# Reshaping a minibinder for Josephin-2

The target was mouse Josephin-2.

Target sequence: MSQAPEARPSPPSVYHERQRLELCAVHALNNVLQEQLFSQEAADEICKRLAPDSRLNPHRSLLGTGNYDVNVIMAALQGLGLAAVWWDRRRPLSQLALPQVLGLILNLPSPVSLGLLSLPLRRRHWVALRQVDGIYYNLDSKLRAPEALGDEDGVRTFLAAALAQGLCEVLLVVTKEVEEAGCWLNTS

Starting binder sequence: DEDDEEYENSEEVIQILAAALEEMIEQGFSAENFENSSEDEVVEALVKVLNEMYEAQLAKKKKKDRKAYKKAFKKAKRAYVRLIKRLYNIIKSQ

The predicted pose of the binder on its target:
Amino acid sequence: MSQAPEARPSPPSVYHERQRLELCAVHALNNVLQEQLFSQEAADEICKRLAPDSRLNPHRSLLGTGNYDVNVIMAALQGLGLAAVWWDRRRPLSQLALPQVLGLILNLPSPVSLGLLSLPLRRRHWVALRQVDGIYYNLDSKLRAPEALGDEDGVRTFLAAALAQGLCEVLLVVTKEVEEAGCWLNTS
Amino acid sequence: DEDDEEYENSEEVIQILAAALEEMIEQGFSAENFENSSEDEVVEALVKVLNEMYEAQLAKKKKKDRKAYKKAFKKAKRAYVRLIKRLYNIIKSQ
């Protein structure tokens, strides 16, 4: 029996874009939607629509880093009949009705390090979380493969840790019907 | 100068500087390089990466927009250079 190299299998049927520099918002959109629906060009066209008279677009960084702002993400979702709802960090995560949510997009600090030297700088990084075939995944485009979070308790644990570290913002991706009904929030 | 300080502390300047530093690291710039480099050498390395990023974005611009983009980058580059110098001095004073 010949030796077999150890391989880390990719989860079947989970769509995961790995980050190519400066496009983390586009990757988060495609990863949360589980389909390649947006390109850099599509996101740039959204930026132009949001600020049509500007020769320098305020919704895209000057050097084209992947720092499209939240308005680009919201406009992209709205074009697909979806909505983004800010999660109020003061609420207990037990009130988050995860079955009503298509996915989550987080804005997290991403530290800049030079070997062991941690620089006093943070990039803002967009991250998608999504359930696929009954399992929640961290679809962070910086990861080499999706990270399984498990069931709803696993997601709540992940969100609690991220919120506890600060500077974490959470968008709930929902249908317009769920947004209007408000059923992403458990009132009981 | 209030306008320069406000711009230097803007979220966009911080994000672009962080991205440029990460690109320097991907190109092989290390903690040892930083420790062995003068301020001018770090600035030169940063400016090289910033110019590369600028040229890539400039190539995507329509001809009518290039002049405004060049002007904005020239102004922004001064802010990136000032910020990296402040960071260099903070880090070296530790």

All structures and binding effects here were computed, not measured, and may be mistaken.

## 1. p.Gln15Asn/p.Met53Lys

With p.Gln15Asn/p.Met53Lys, the binder's predicted hold on the target tightened. The starting design could not be placed reliably, leaving no earlier contacts for comparison. In the mutant, Asn15 in helix 2 grazed target Asn67 and Arg123, while Lys53 in helix 4 rested against target Leu63, plausibly using the hydrocarbon stretch of its side chain. Either swap may have helped, and both passed into the current lead.

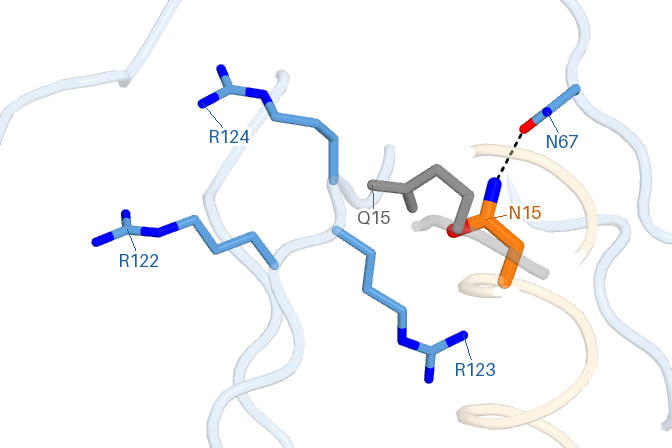
The p.Gln15Asn swap, with the old side chain gray, the new one orange, and target Asn67, Arg122, Arg123 and Arg124 blue. Each close-up shows one of several predicted models, with close polar atoms joined by dashes; the text goes by what most predictions agree on, which may be fewer bonds.

## 2. p.Phe29Met/p.Lys60Trp

Modelling suggested that p.Phe29Met/p.Lys60Trp hindered recognition of the target. Binder Phe29, in a loop, had lain against target Leu114, whereas Lys60 in helix 4 had no lasting partner. The mutant had no dependable placement. Trading a flat aromatic ring for flexible methionine may have weakened a hydrophobic contact, although the tryptophan could also have been responsible. Neither swap was kept.

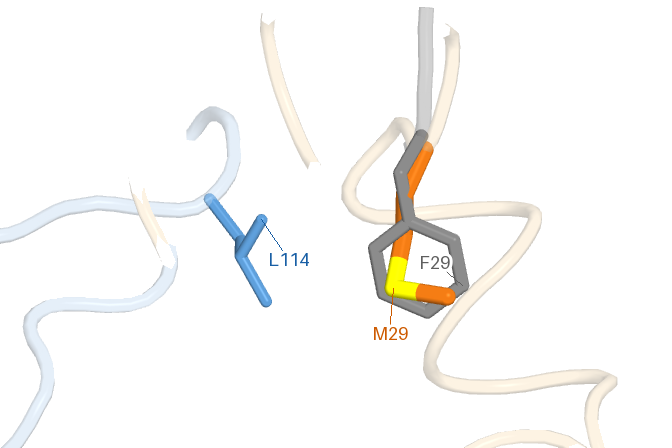
The p.Phe29Met swap beside target Leu114.

## 3. p.Glu39Leu/p.Tyr69Phe

For the p.Glu39Leu/p.Tyr69Phe mutant, the interface was predicted to bind worse. Binder position 39, in helix 4, made no stable contact before or after. In helix 5, Phe69 still touched target Leu62 but lacked the hydroxyl for tyrosine's hydrogen bond to that residue's backbone.

The binder also shifted: its Glu12 left target Leu62, and its Glu22 lost a salt bridge to target Arg123, although new contacts formed with target Arg123 and Arg124. The hydroxyl may therefore have helped position the binder. The current lead stayed unchanged.

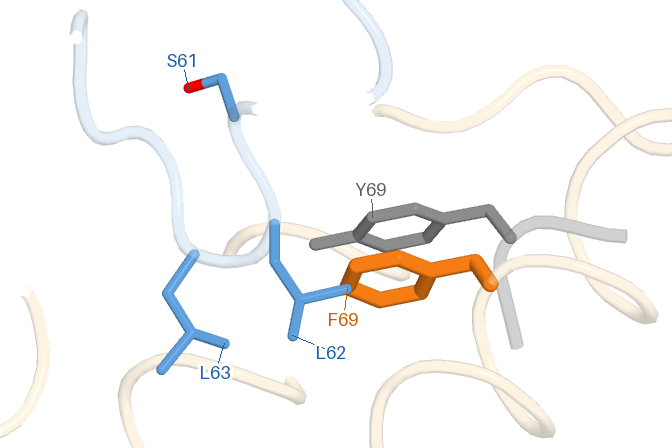
The p.Tyr69Phe swap with target Ser61, Leu62 and Leu63.

## 4. p.Leu87Val

The p.Leu87Val swap was computed to be favorable for binding. In binder helix 5, leucine had touched target Pro120, while valine met target Leu119 and Leu121. Binder Leu83 also reached target Leu121, and binder Ile14 and Asn15 settled against target Arg123, though binder Phe29 left target Leu114. The shorter side chain probably let this hydrophobic target loop sit closer. Val87 joined the current lead.

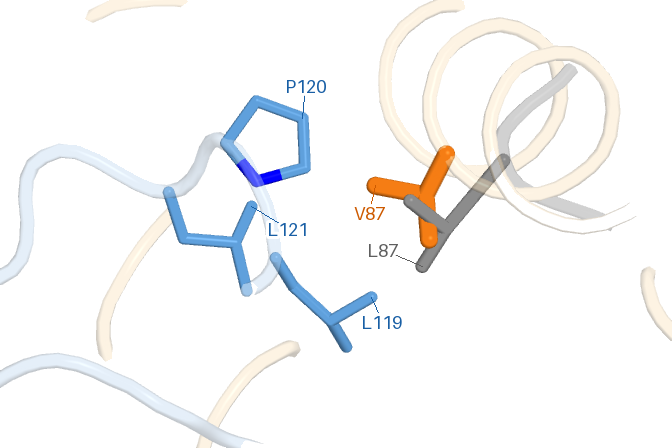
The p.Leu87Val swap with target Leu119, Pro120 and Leu121.

## 5. p.Leu17Trp/p.Ile25Trp/p.Tyr69Phe

The p.Leu17Trp/p.Ile25Trp/p.Tyr69Phe mutant was worth a look because it impaired predicted binding. In binder helix 2, Leu17 had skimmed target Leu121 and Ile25 had leaned on target Leu114, while binder Tyr69 supplied its backbone hydrogen bond. Afterwards, no trustworthy arrangement emerged. The bulky tryptophans may have crowded the interface, but the missing hydroxyl was another possible cause. All three swaps were dropped.

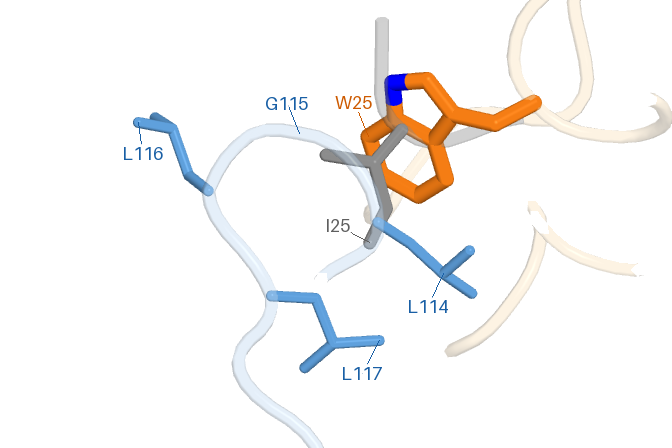
The p.Ile25Trp swap near target Leu114 through Leu117, with the old binder overlaid on the new pose.

## 6. p.Glu22Asp

The p.Glu22Asp swap appeared to have essentially no effect on modelled binding. The shorter acid in binder helix 2 preserved the salt bridge to target Arg123 but no longer touched target Val112. Packing elsewhere showed both gains and losses, including the return of binder Phe29 to target Leu114. Side-chain length seemed to matter little while the charge remained. The current lead retained Glu22.

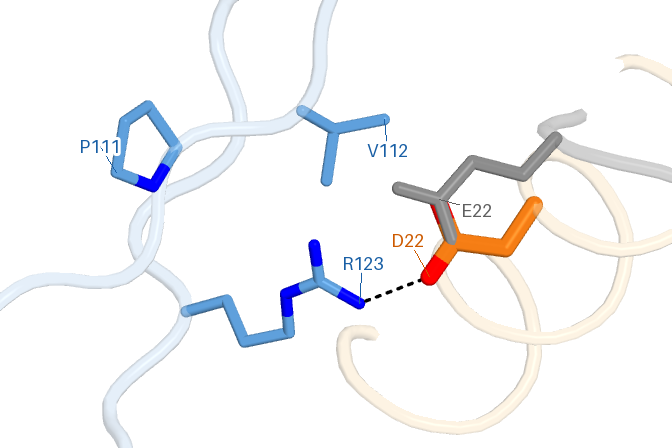
The p.Glu22Asp swap with target Pro111, Val112 and Arg123.

## 7. p.Ile25Glu

With p.Ile25Glu, the binder's computed grip tightened. Like isoleucine, this helix 2 glutamate lay against target Leu114, but it added a hydrogen bond to the backbone of target Gly115. Glutamate's methylene groups can cover a hydrophobic neighbor while its carboxylate accepts a bond from a backbone amide, which likely explained the gain. Glu25 was carried forward.

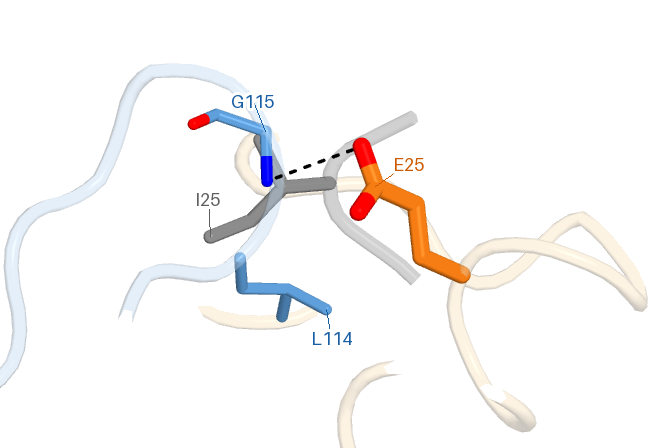
The p.Ile25Glu swap with target Leu114 and Gly115, the old binder superimposed on the new pose.

## 8. p.Ala20Ser/p.Lys75Arg

The model suggested that p.Ala20Ser/p.Lys75Arg left recognition about the same. Binder position 20, in helix 2, had no persistent partner in either form, and Arg75 in helix 5 only brushed target Leu56 and Leu62, where lysine had made no regular contact. The binder shifted, gaining contacts at target Ser61 and Leu62 while losing others at target Leu63 and Asn67. These changes may have cancelled out, and neither swap was retained.

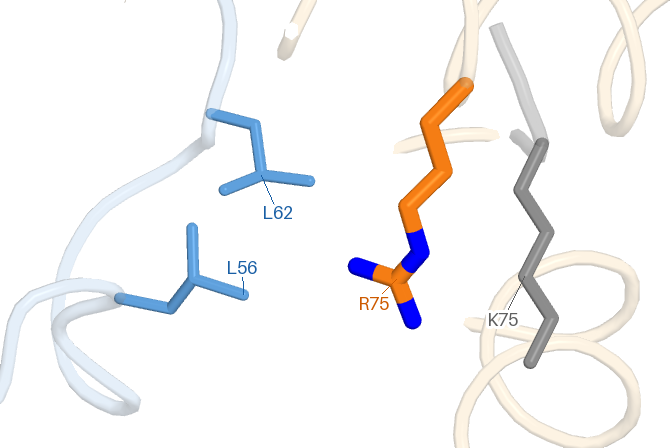
The p.Lys75Arg swap with target Leu56 and Leu62.

## 9. p.Lys61Tyr/p.Val87Leu

For the p.Lys61Tyr/p.Val87Leu mutant, predicted binding was slightly worse. Tyr61, in a binder loop, reached target Leu56, whereas lysine had been unengaged. Restoring leucine at binder position 87 kept contact with target Pro120 and Leu121 but gave up target Leu119. Since valine had already outperformed leucine on its own, that reversal plausibly masked any benefit from the tyrosine. The current lead stood.

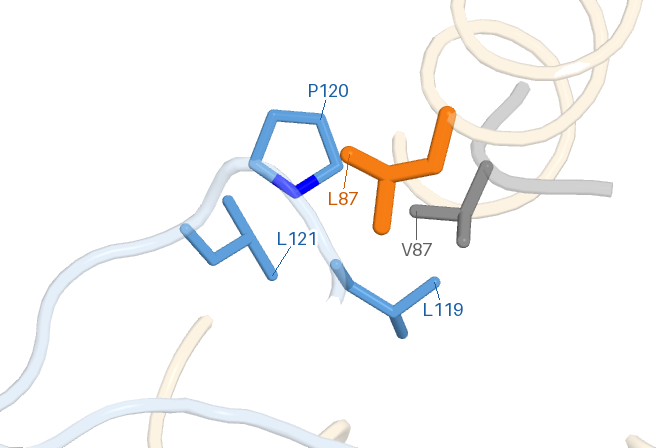
The p.Val87Leu swap with target Leu119, Pro120 and Leu121.

## 10. p.Asn33Asp/p.Lys61Tyr

The p.Asn33Asp/p.Lys61Tyr pair was favorable for predicted binding. Binder Tyr61 again gave target Leu56 a partner that lysine had not, this time with Val87 intact. Binder Tyr69 also met target Leu56, and binder Ile16 met target Leu62. Position 33 in binder helix 3 remained without a consistent contact, so aromatic packing was the likelier contributor, though the added negative charge could have mattered. Both swaps entered the current lead.

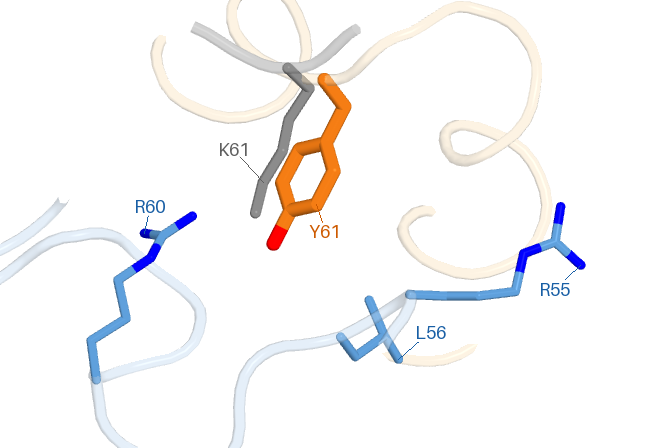
The p.Lys61Tyr swap with target Arg55, Leu56 and Arg60.

## 11. p.Ile16Thr/p.Gln57Arg

The p.Ile16Thr/p.Gln57Arg mutant deserved a look because it hardly moved computed binding. In binder helix 2, the smaller Thr16 touched only target Leu63, where isoleucine had also covered Ser61 and Leu62. In helix 4, Arg57 still lay against target Leu63 and Gly64, but replaced glutamine's hydrogen bond to target Arg60 with a nearby like charge. New contacts, including a hydrogen bond from binder Glu12 to the target Leu62 backbone, may have offset these costs. The pair was set aside.

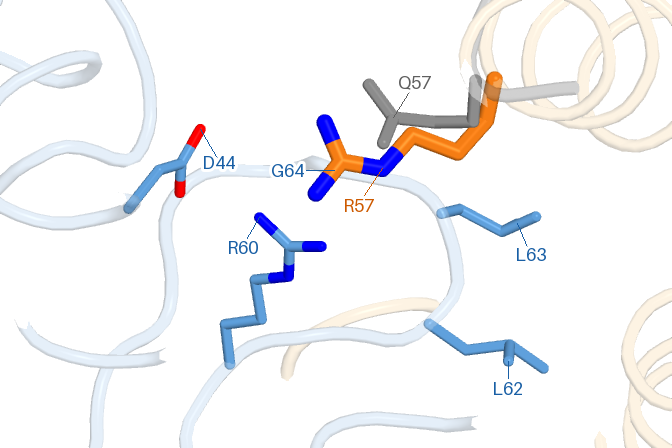
The p.Gln57Arg swap with target Arg60, Leu63 and Gly64.

## 12. p.Asp65Tyr/p.Ile91Phe

The p.Asp65Tyr/p.Ile91Phe pair appeared to impair modelled binding slightly. Both positions lay in binder helix 5. Tyr65 rested on target Arg55 but could not reproduce aspartate's salt bridge, and Phe91 met target Leu117 where isoleucine had met Pro120. Binder Ile16 and Lys53 lost packing, while binder Glu11 and Glu12 gained hydrogen bonds. Either the lost charge pairing or the added bulk could have caused the small decline, and neither swap was kept.

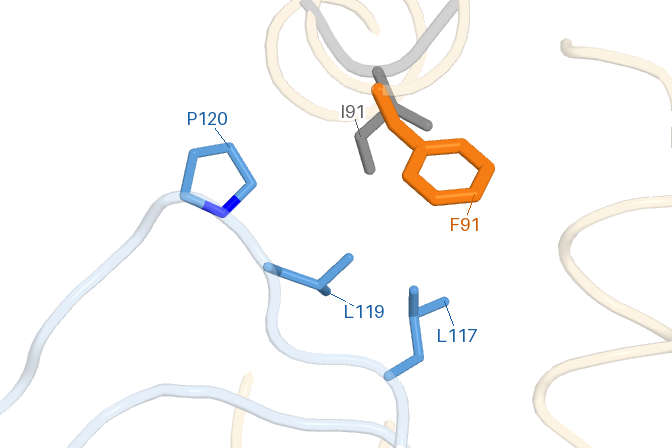
The p.Ile91Phe swap with target Leu117, Leu119 and Pro120.

## 13. p.Arg66Lys/p.Asn89Arg/p.Ile90Glu

With p.Arg66Lys/p.Asn89Arg/p.Ile90Glu, the predicted hold tightened slightly. In binder helix 5, positions 66 and 89 had no enduring contacts before or after, and Glu90 touched target Pro120 as isoleucine had. Elsewhere, binder Glu12, Leu17 and Leu50 gained contacts while binder Ile16 and Ala19 lost some. The contacts offered no clear explanation for the gain. All three swaps joined the current lead.

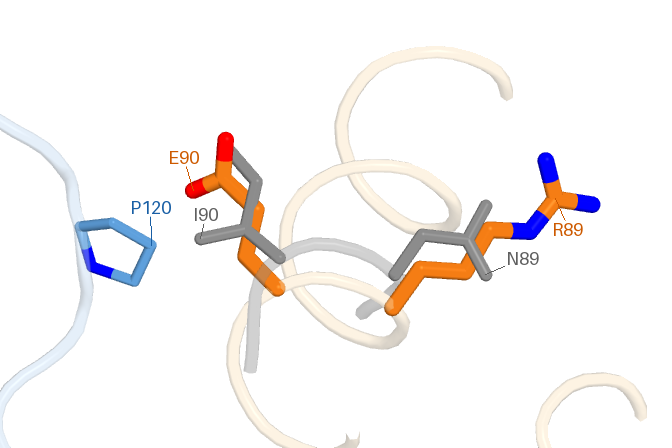
The p.Asn89Arg/p.Ile90Glu swaps with target Pro120.

## 14. p.Glu35Leu/p.Gln57Glu/p.Ala76Leu/p.Ile91Val

Modelling indicated that p.Glu35Leu/p.Gln57Glu/p.Ala76Leu/p.Ile91Val enhanced recognition. Binder Glu57 kept glutamine's contact with target Leu63 and added a salt bridge to target Arg60. Binder Leu35 in helix 3 and Leu76 in helix 5 turned glancing contacts into packing against target Leu117 and Leu62, respectively. Binder Val91 stayed on target Leu117 and Pro120 but let go of Leu119.

Complementary charge and fuller coverage of the target's leucines were both plausible benefits, though no swap was tested alone. All four were carried forward.

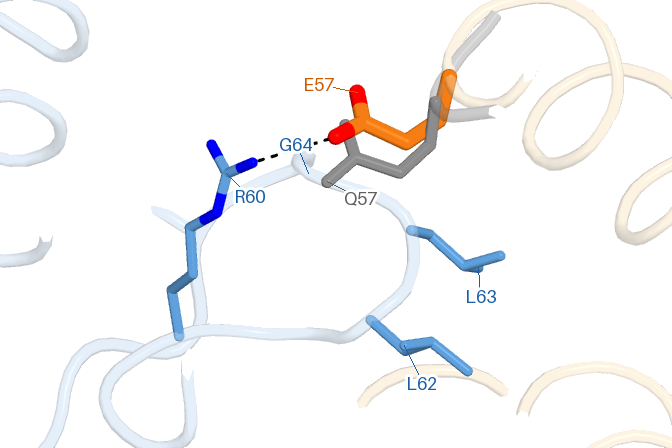
The p.Gln57Glu swap with target Arg60, Leu62, Leu63 and Gly64.

## 15. p.Tyr61Leu

For the p.Tyr61Leu mutant, the interface was expected to bind worse. The binder's loop tyrosine had lain against target Leu56, but leucine found no lasting partner. Contacts also rearranged elsewhere, with binder Glu12 meeting target His59 and Asn67 but losing its bond to the target Leu62 backbone. This single swap suggested that hydrophobicity alone was insufficient, and that tyrosine's reach or flat ring mattered. The current lead kept Tyr61.

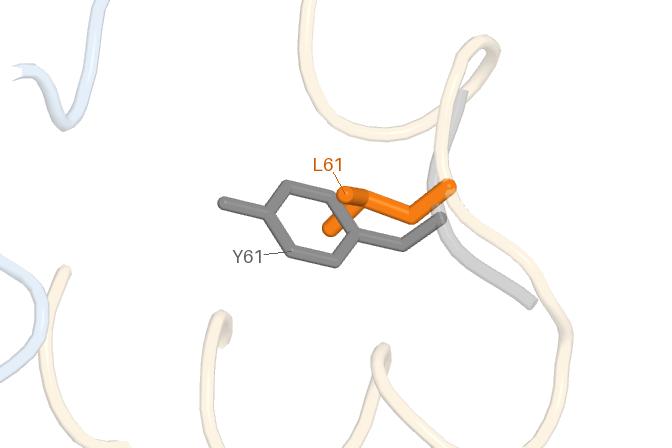
The p.Tyr61Leu swap, with the old binder overlaid on the new pose and no target residue near enough to draw.

## What Josephin-2 wanted from a binder

Mutant 14 was the best design overall, with a confidently modelled interface and far better predicted binding than the start.

Final binder sequence: DEDDEEYENSEEVINILAAALEEMEEQGFSAEDFLNSSEDEVVEALVKVLNEKYEAELAKYKKKDKKAYKKAFKKLKRAYVRLIKRVYREVKSQ

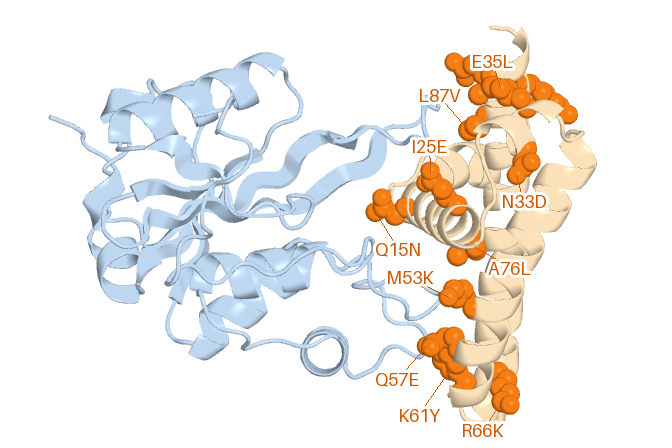
The whole final complex, with the target pale blue, the binder pale orange and side chains that differ from the start as orange spheres.

The predictions favored covering two leucine-rich target loops. Around target Leu56, Leu62 and Leu63, the binder used aromatic Tyr61, Tyr69 and Phe73, with aliphatic Ile16, Leu50 and Leu76. Along target Leu114 through Leu121, it used hydrophobic residues including Phe29, Phe34, Leu35, Leu83, Val87 and Val91. Single swaps supported tyrosine over leucine at binder position 61, and compact valine over leucine at 87.

The predictions also favored polar groups with a nearby partner. The clearest case was binder Glu25, bonded to the target Gly115 backbone. Binder Tyr69's bond to the target Leu62 backbone and binder Glu57's pairing with target Arg60 had support only from combined swaps. Either acid served at binder position 22.

The changes to avoid, according to mutants that each carried several swaps, were removing the binder's Tyr69 hydroxyl or Phe29 ring, placing tryptophans at its positions 17 and 25, and putting aromatics at 65 and 91 together.